The chemical problem at this site on a Ferrimonas DUF2057 family protein is how to cover a mixed surface. A helix displays methionine, leucine and phenylalanine side chains beside strands and loops rich in polar groups, and a binder has to bury the former without stranding the latter.

Target sequence: MRALLFALILSAPGLEAATLSLPDGVSLLSINGNAVPRNDQPVALKPGTQVIQLSYTELLTITPEEHELLRSTPVFLSFIAGEGDYRVRLPELNNSKAIRAFINEPTFTLLEGKTPHPARQLTETQLMAQMARFLAKDEG

Starting minibinder, 69 residues: MSIKEILMEVLEELKEEYPEYMGENFLKKLGGISKEDMEELEELVKGMSPEDRRSFLRQMVSMVLEMLQ

Predicted starting complex, target first:
């Protein structure tokens, strides 16, 4: 009698909204130009085109008493989000040479579940150059 | 709303925050944007909601203006 009503509630598709997970060291700074001040994971994603702004921070230990904080410039990762669980993956960063190379030229891989998901990575410089062409004042 | 119209509104809003650099010729230059450059920007924001297109385009403009300071 009362059990029949809860069966209709089973269709709550909003519980399957897309999510984004980040590995240690990766910060999500914005989604589609909207600042993300806290990275409480998993992060909710809307369906459609998503441009996420990422940076990477590493606290590199030189000696037990000496550390160096390394931070990449932000990069943008553009993809089309469906309803899946997305995660950012890093290459292997298992020595200081690899870490420094990654900091200087970060490359992020996007997964949907366990499968690589198409994404386009854009640097800050690439985006600024694209917008600057629209704002140029050389000829009017 | 077209990308050109969005950019005009964003530039007008940011004019108060960046009066020295924004107020001179930026709005006038929008009339000179090539079809190819407009199509490239359209492709970048294609599939975003109207609100997200505006937010992202504002972020792009702000990055350029911050560089100029």
């Amino acid at each position: 009698m009362r059990a029949l009503l809860f069966a209709l509630i089973l269709s709550a598709p909003g519980l399957e909204a897309a999510t984004l997970s980040l590995p240690d060291g990766v910060s999500l700074l914005s989604i589609n130009g909207n600042a993300v001040p806290r990275n409480d994971q998993p992060v909710a994603l809307k369906p459609g085109t998503q441009v996420i702004q990422l940076s990477y921070t590493e606290l590199l230990t030189i000696t037990p008493e000496e550390h160096e904080l390394l931070r990449s410039t932000p990069v943008f990762l553009s993809f089309i989000a469906g309803e899946g669980d997305y995660r950012v993956r890093l290459p292997e960063l298992n020595n200081s040479k690899a870490i420094r190379a990654f900091i200087n030229e970060p490359t992020f891989t996007l997964l949907e579940g366990k499968t690589p998901h198409p994404a386009r990575q854009l640097t800050e410089t690439q985006l600024m150059a694209q917008m600057a062409r629209f704002l140029a004042k050389d000829e009017g | 709303m077209s990308i050109k119209e969005i950019l005009m509104e964003v530039l007008e809003e940011l004019k108060e925050e960046y009066p020295e650099y924004m107020g001179e010729n930026f709005l006038k230059k929008l009339g000179g944007i090539s079809k190819e450059d407009m199509e490239e920007l359209e492709e970048l924001v294609k599939g975003m909601s109207p609100e997200d297109r505006r937010s992202f385009l504002r972020q792009m403009v702000s990055m350029v203006l911050e560089m100029l300071q």

All structures and binding outcomes here are computed predictions, not measurements.

## Step 1: L11V, I33L, M38I, M48I

Binder L11 rests on target L135, and binder I33 on target F134, which binder M38 grazes. Binder M48 lies across target N32, T49 and V51. Introducing the four changes lowers predicted affinity, so the start remains the working design.

V11 and I38 make no steady contact, L33 only brushes target F134, and I48 loses target T49. These conservative swaps probably cost reach and fit in several places.

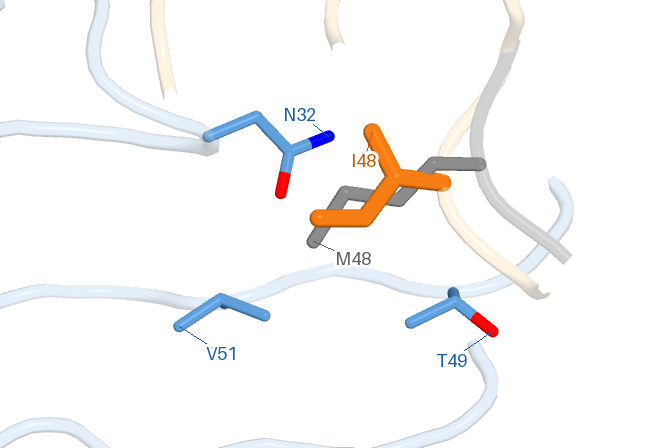
M48I beside target N32, T49 and V51, with the old side chain gray, the new one orange and target residues blue. In every panel, a dashed line is a polar contact in that particular model; some don't hold up in repeat predictions, and the text doesn't count them.

## Step 2: K29V, D37Y, F56P, V61Y

Binder K29 lies against target A136 and K137, and D37 pairs with target R133. F56 covers target N32, V51, F76 and L127, while V61 meets target M131. The predicted verdict is a severely impaired binder, and the set is dropped.

No reliable bound arrangement emerges. Proline is a suspect, since it removes both an aromatic ring and a backbone NH within helix 4, but it is not tested alone.

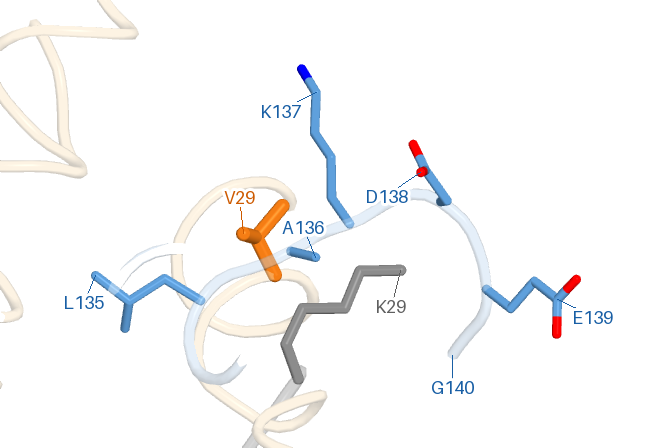
K29V, overlaid on the earlier design's pose, near target A136 and K137.

## Step 3: G47N, M63V

Binder G47 hydrogen-bonds to target T49, backbone to backbone, and M63 sits against target F76, L127 and M128. The pair is predicted to be highly detrimental to binding and is discarded.

The variant cannot be placed with confidence. Valine is shorter than methionine and less suited to a helix, and the loop may need glycine's flexibility, so either change could be responsible.

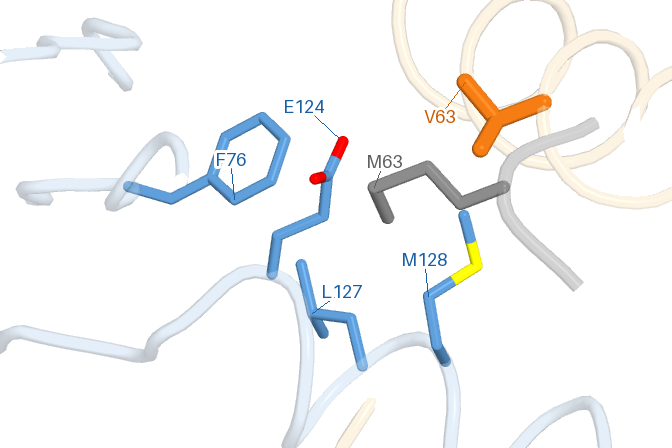
M63V with target F76, E124, L127 and M128.

## Step 4: K46N, L57K

The binder's K46 makes a backbone hydrogen bond to target T49, while L57 just reaches target M131. With both changes in place, the modelled binder falls far behind the working design, which stays.

There is no trustworthy complex to inspect. A leucine with so little target contact may serve the binder's own core, where lysine's charge would be costly.

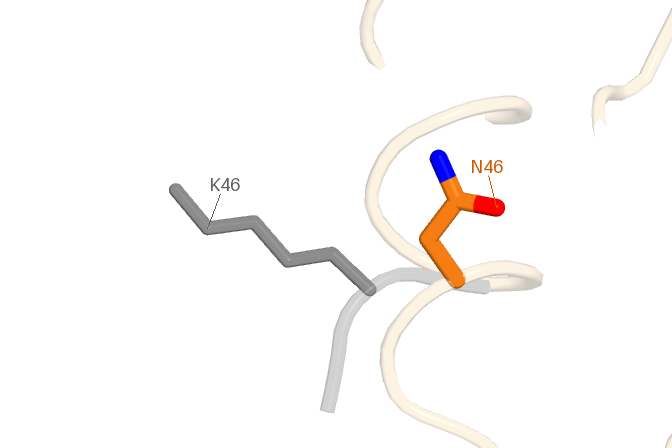
K46N on the binder, with no target residue near enough to draw.

## Step 5: L7T, I33V, E40D, L57F

Binder L7 and, faintly, L57 touch target M131, and I33 meets target F134. E40 lies on target Q130 and forms a salt bridge with target R133. Predicted recognition is far poorer in this variant, so nothing carries forward.

T7 shifts to target F134, V33 stays on it, and F57 presses on target M131. The shorter D40 hardly reaches its partners, and binder D37 also loses its bridge to target R133. Lost charge pairing or disturbed core packing could explain the drop.

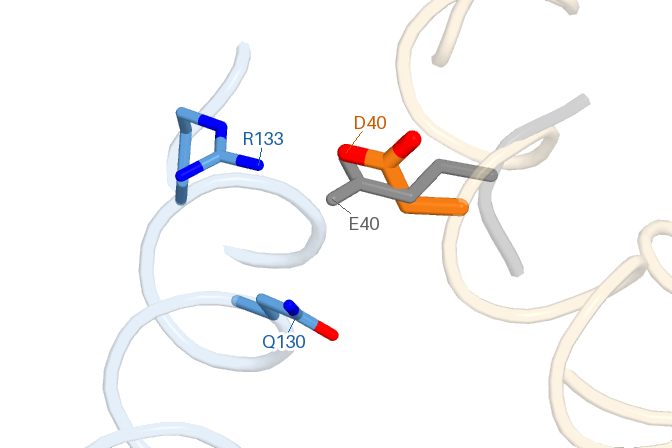
E40D beside target Q130 and R133.

## Step 6: I33R, L57Q

Binder I33 starts against target F134, with L57 at the edge of target M131. Introducing these polar replacements sharply lowers computed affinity, and both are rejected.

R33 leaves target F134 and merely skims target R133 and K137, both positive like itself. Q57 has no lasting contact. Taken with the earlier substitutions, this suggests that both positions prefer their original aliphatic shapes, although neither is changed alone.

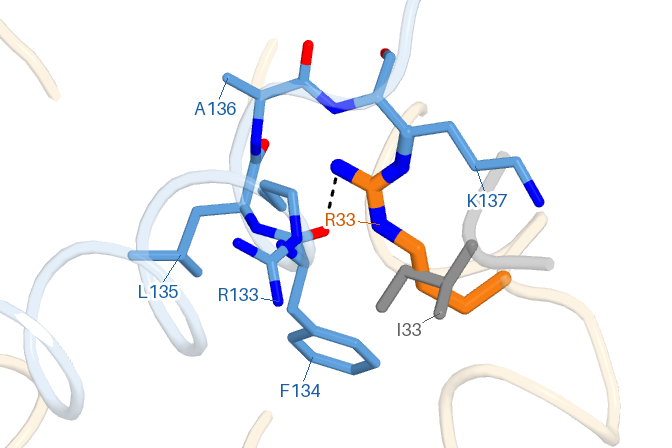
I33R near target R133, F134 and K137.

## Step 7: K29R, D37E, L44F, M60L

Binder K29 contacts target A136 and K137, D37 bridges to target R133, and M60 covers target L127 and M131. L44 only grazes target T49, L122, L127 and Q130. The predicted verdict is an improved binder, and all four changes enter the working design.

F44 now nestles among target V51, F76, L77, S78, R120, Q121 and L122, with a backbone hydrogen bond to S78. Nearby, binder E43 gains a salt bridge to target R120, and E40 settles on target L122. L60 keeps methionine's partners, while R29 and E37 touch the target only lightly. The likeliest explanation is that a broad, flat ring fills space along the strands that leucine leaves open, though the credit belongs to the set.

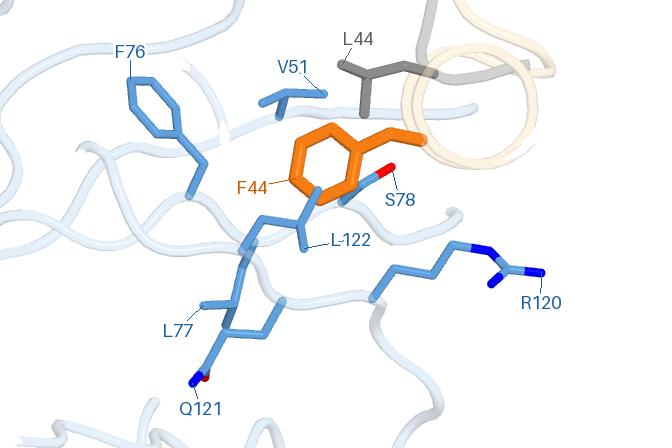
L44F among target V51, F76, L77, S78, R120, Q121 and L122.

## Step 8: R29F, D52Y, L60K, V64E

Binder R29 skims target A136 through D138, and D52 bonds to target N32 and K46. L60 covers target L127 and M131, and V64 meets target M128, M131, A132 and L135. These changes are expected to harm binding badly and are left behind.

The modelling finds no dependable placement. Two new charges facing the target's hydrophobic helix would have to shed water with little compensation, which is a plausible cause. Losing the aspartate may add to it.

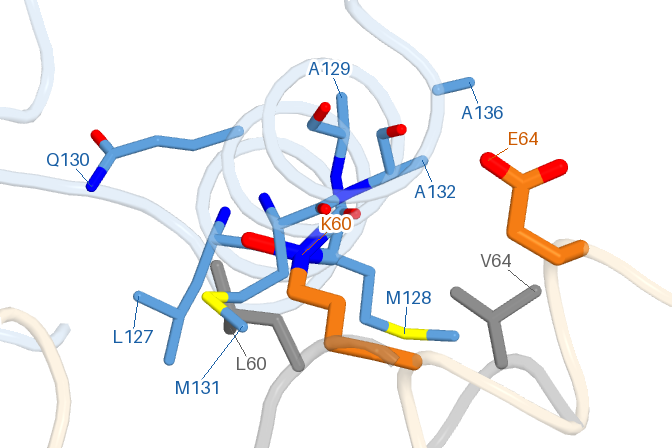
L60K and V64E facing target L127, M128, M131 and A132.

## Step 9: F44I, S55L

Binder F44 spans the target's strands, and S55 hydrogen-bonds to target N34 and the backbone of target N32. With these changes, the modelled binder greatly underperforms the working design, so neither stays.

I44 retains only target L122, and binder E40 and E43 lose their hold on target L122 and R120. L55 trades hydrogen bonds for contact with target G33. Isoleucine seems unable to replace the ring, though the leucine may share the blame.

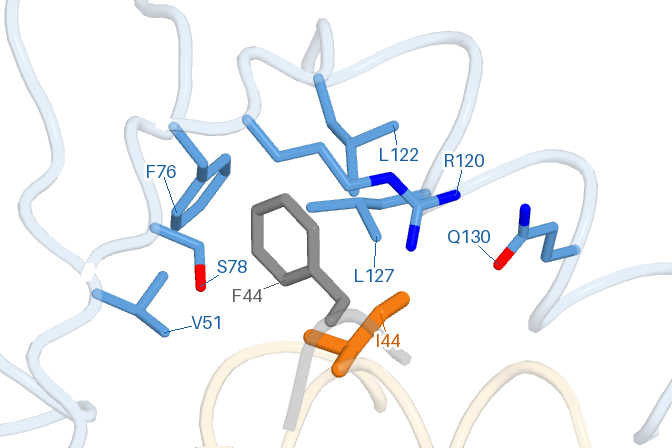
F44I with target V51, F76, S78, R120 and L122.

## Step 10: K28Y, Q59N

Binder K28 has no steady partner. Q59 hydrogen-bonds to target S30 and Q53 and rests on target G33 and F76. Predicted recognition is about equal to that of the working design, which is retained.

N59 keeps only target G33, and Y28 brushes target L135. New contacts elsewhere, including binder L30 on target F134 and binder L60 on target F76, may compensate. Alternatively, glutamine's hydrogen bonds may be worth little against competing water.

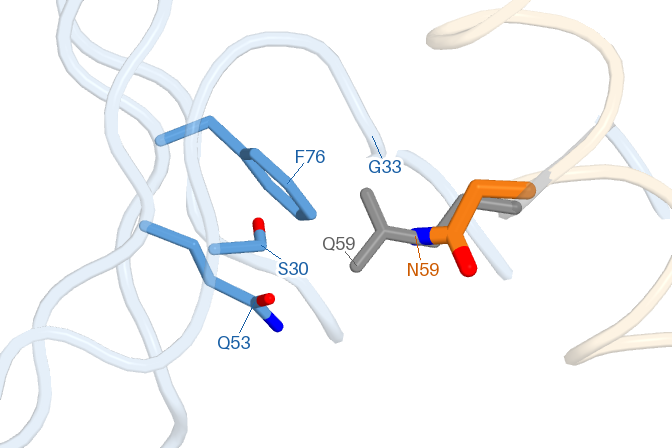
Q59N beside target S30, G33, Q53 and F76.

## Step 11: F44P, G47A

Binder F44 occupies the patch around target F76 and L122, while G47 now barely reaches target T49. Introducing this pair greatly lowers predicted affinity, and it is dropped.

P44 touches only target L122. A47 rests on target T49, but binder K46 loses its backbone bond to that residue. Proline probably costs both the ring's coverage and regular geometry in helix 3.

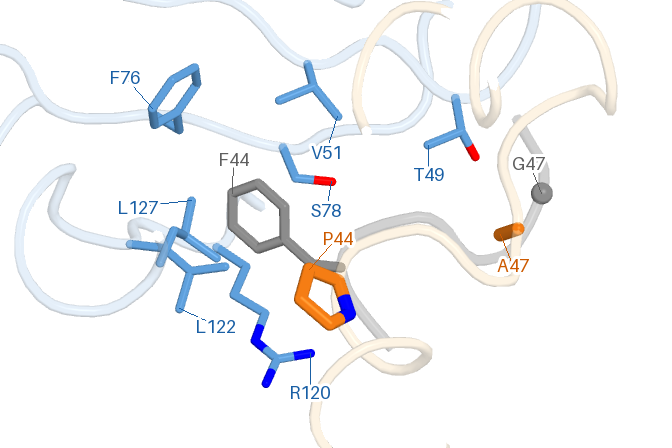
F44P and G47A near target T49, V51, F76 and L122.

## Step 12: R29K, E40D, E43D, F44L

Binder R29 lightly touches the region around target K137. E40 contacts target L122 and Q130, E43 pairs with target R120, and F44 covers the strands. The computed verdict is an impaired binder, leaving the working design unchanged.

K29 meets target L135, neither aspartate holds a steady contact, and L44 keeps only target L122. The acids retain their charge but each loses a methylene, so reach appears to matter along this helix, alongside ring size.

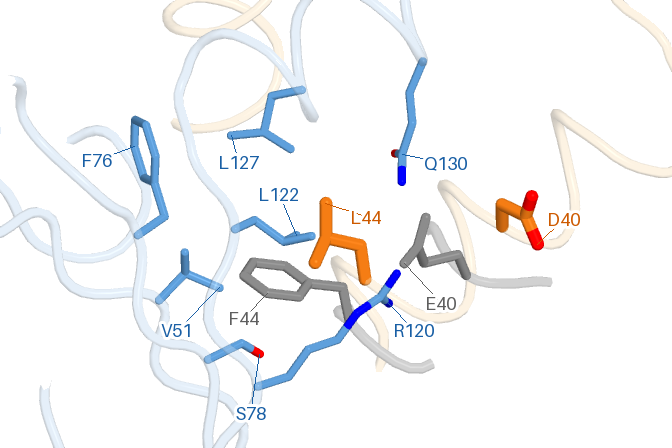
F44L and E40D with target F76, R120, L122 and Q130.

## Step 13: S55G, Q59M

Binder S55 hydrogen-bonds to target N32 and N34, and Q59 to target S30 and Q53. The pair is predicted to be roughly neutral for binding and is not adopted.

Those bonds disappear, but M59 still lies on target G33 and F76, and binder F56 gains a backbone bond to target N32. G55 only skims the target loop. As in step 10, the glutamine's hydrogen bonds look dispensable.

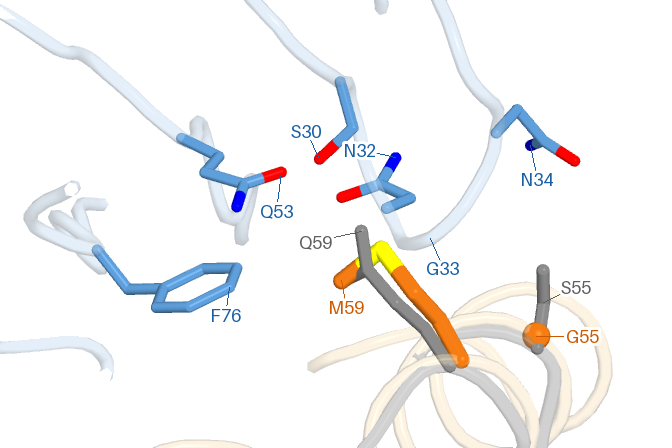
Q59M and S55G near target S30, N32, G33, N34, Q53 and F76.

## Step 14: E43P, M63E

Binder E43 bridges to target R120, and M63 lies against target F76, E124 and M128. With both replaced, the modelled binder trails the working design and is set aside.

P43 still touches target R120 but cannot pair with its charge. E63 keeps target M128, loses target F76 and sits close to the like charge of target E124. Lost attraction and added repulsion probably both contribute.

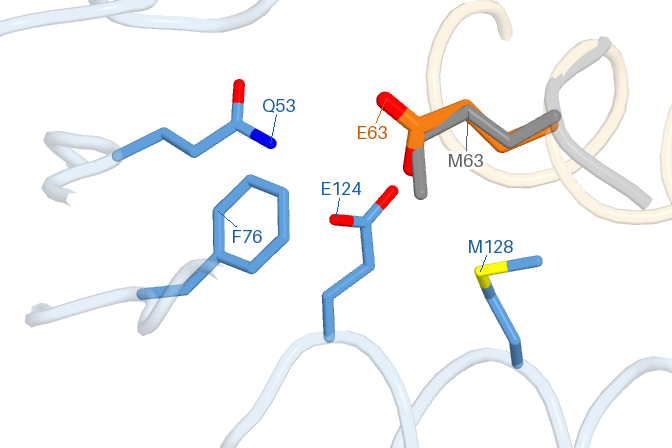
M63E beside target Q53, F76, E124 and M128.

## Step 15: K15R, L30I

Binder K15 makes no steady target contact, and L30 just grazes target L135. Predicted recognition improves in this variant, which becomes the working design.

R15 still has no steady partner, I30 only brushes target F134 and L135, and binder E40 loses its hydrogen bond to target Q130. The contacts do not explain the gain.

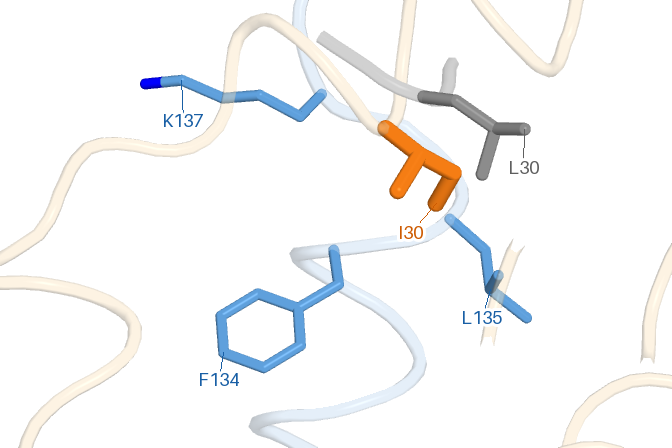
L30I near target F134, L135 and K137.

## Step 16: K46P, D52E

Binder K46 makes a backbone bond to target T49. D52 hydrogen-bonds to target N32 and forms a salt bridge with the target's own K46. Introducing these changes lowers predicted affinity, so neither is kept.

P46 preserves the backbone bond, but E52 loses the bridge and scarcely touches target N32. Binder F44 also slips off target V51 and L77. The longer acid may fit poorly here, or proline may shift the adjoining helix.

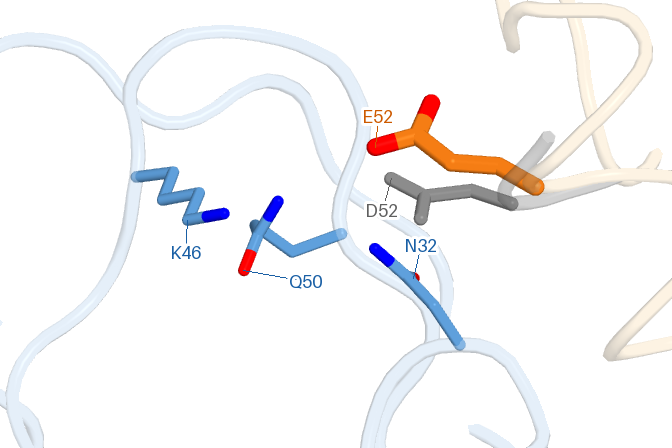
D52E with target N32, K46 and Q50.

## What the predictions favor

The best design comes from step 15 and carries K15R, K29R, L30I, D37E, L44F and M60L. It is predicted to bind far better than the start, with a confidently modelled interface.

Final sequence: MSIKEILMEVLEELREEYPEYMGENFLKRIGGISKEEMEELEEFVKGMSPEDRRSFLRQLVSMVLEMLQ

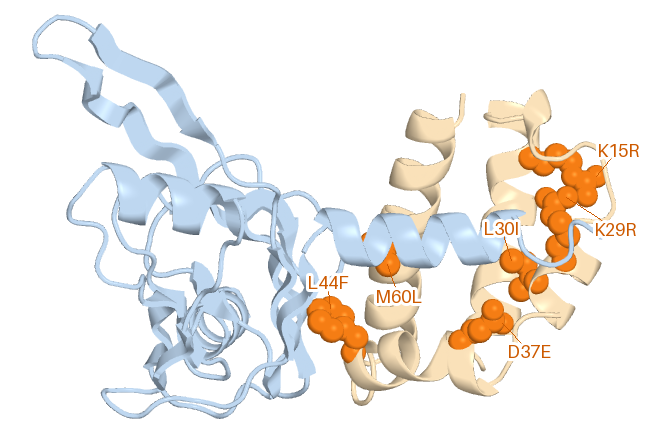
The final complex, with the target pale blue, the binder pale orange and side chains that differ from the start as orange spheres.

The predictions favor covering two hydrophobic areas. On the target's strands, that means phenylalanine at binder position 44, supported by binder M48 and F56. Along the target helix from L127 to L135, it means nonpolar side chains at binder positions 60, 61, 63, 64 and 67, with binder L7, L11 and I33 completing the cover.

Around these areas, acid length seems to matter. Glutamates at binder 40 and 43 reach target L122 and R120, while aspartate at binder 52 suits target N32 and K46. Binder 59 is more forgiving, accepting asparagine or methionine in the pairs tried.

The predictions disfavor charges facing the hydrophobic helix, an acid beside target E124, smaller side chains at binder 44, replacement of binder L57, and prolines in the interface helices. Because every step combines changes, these preferences for individual positions remain inferences.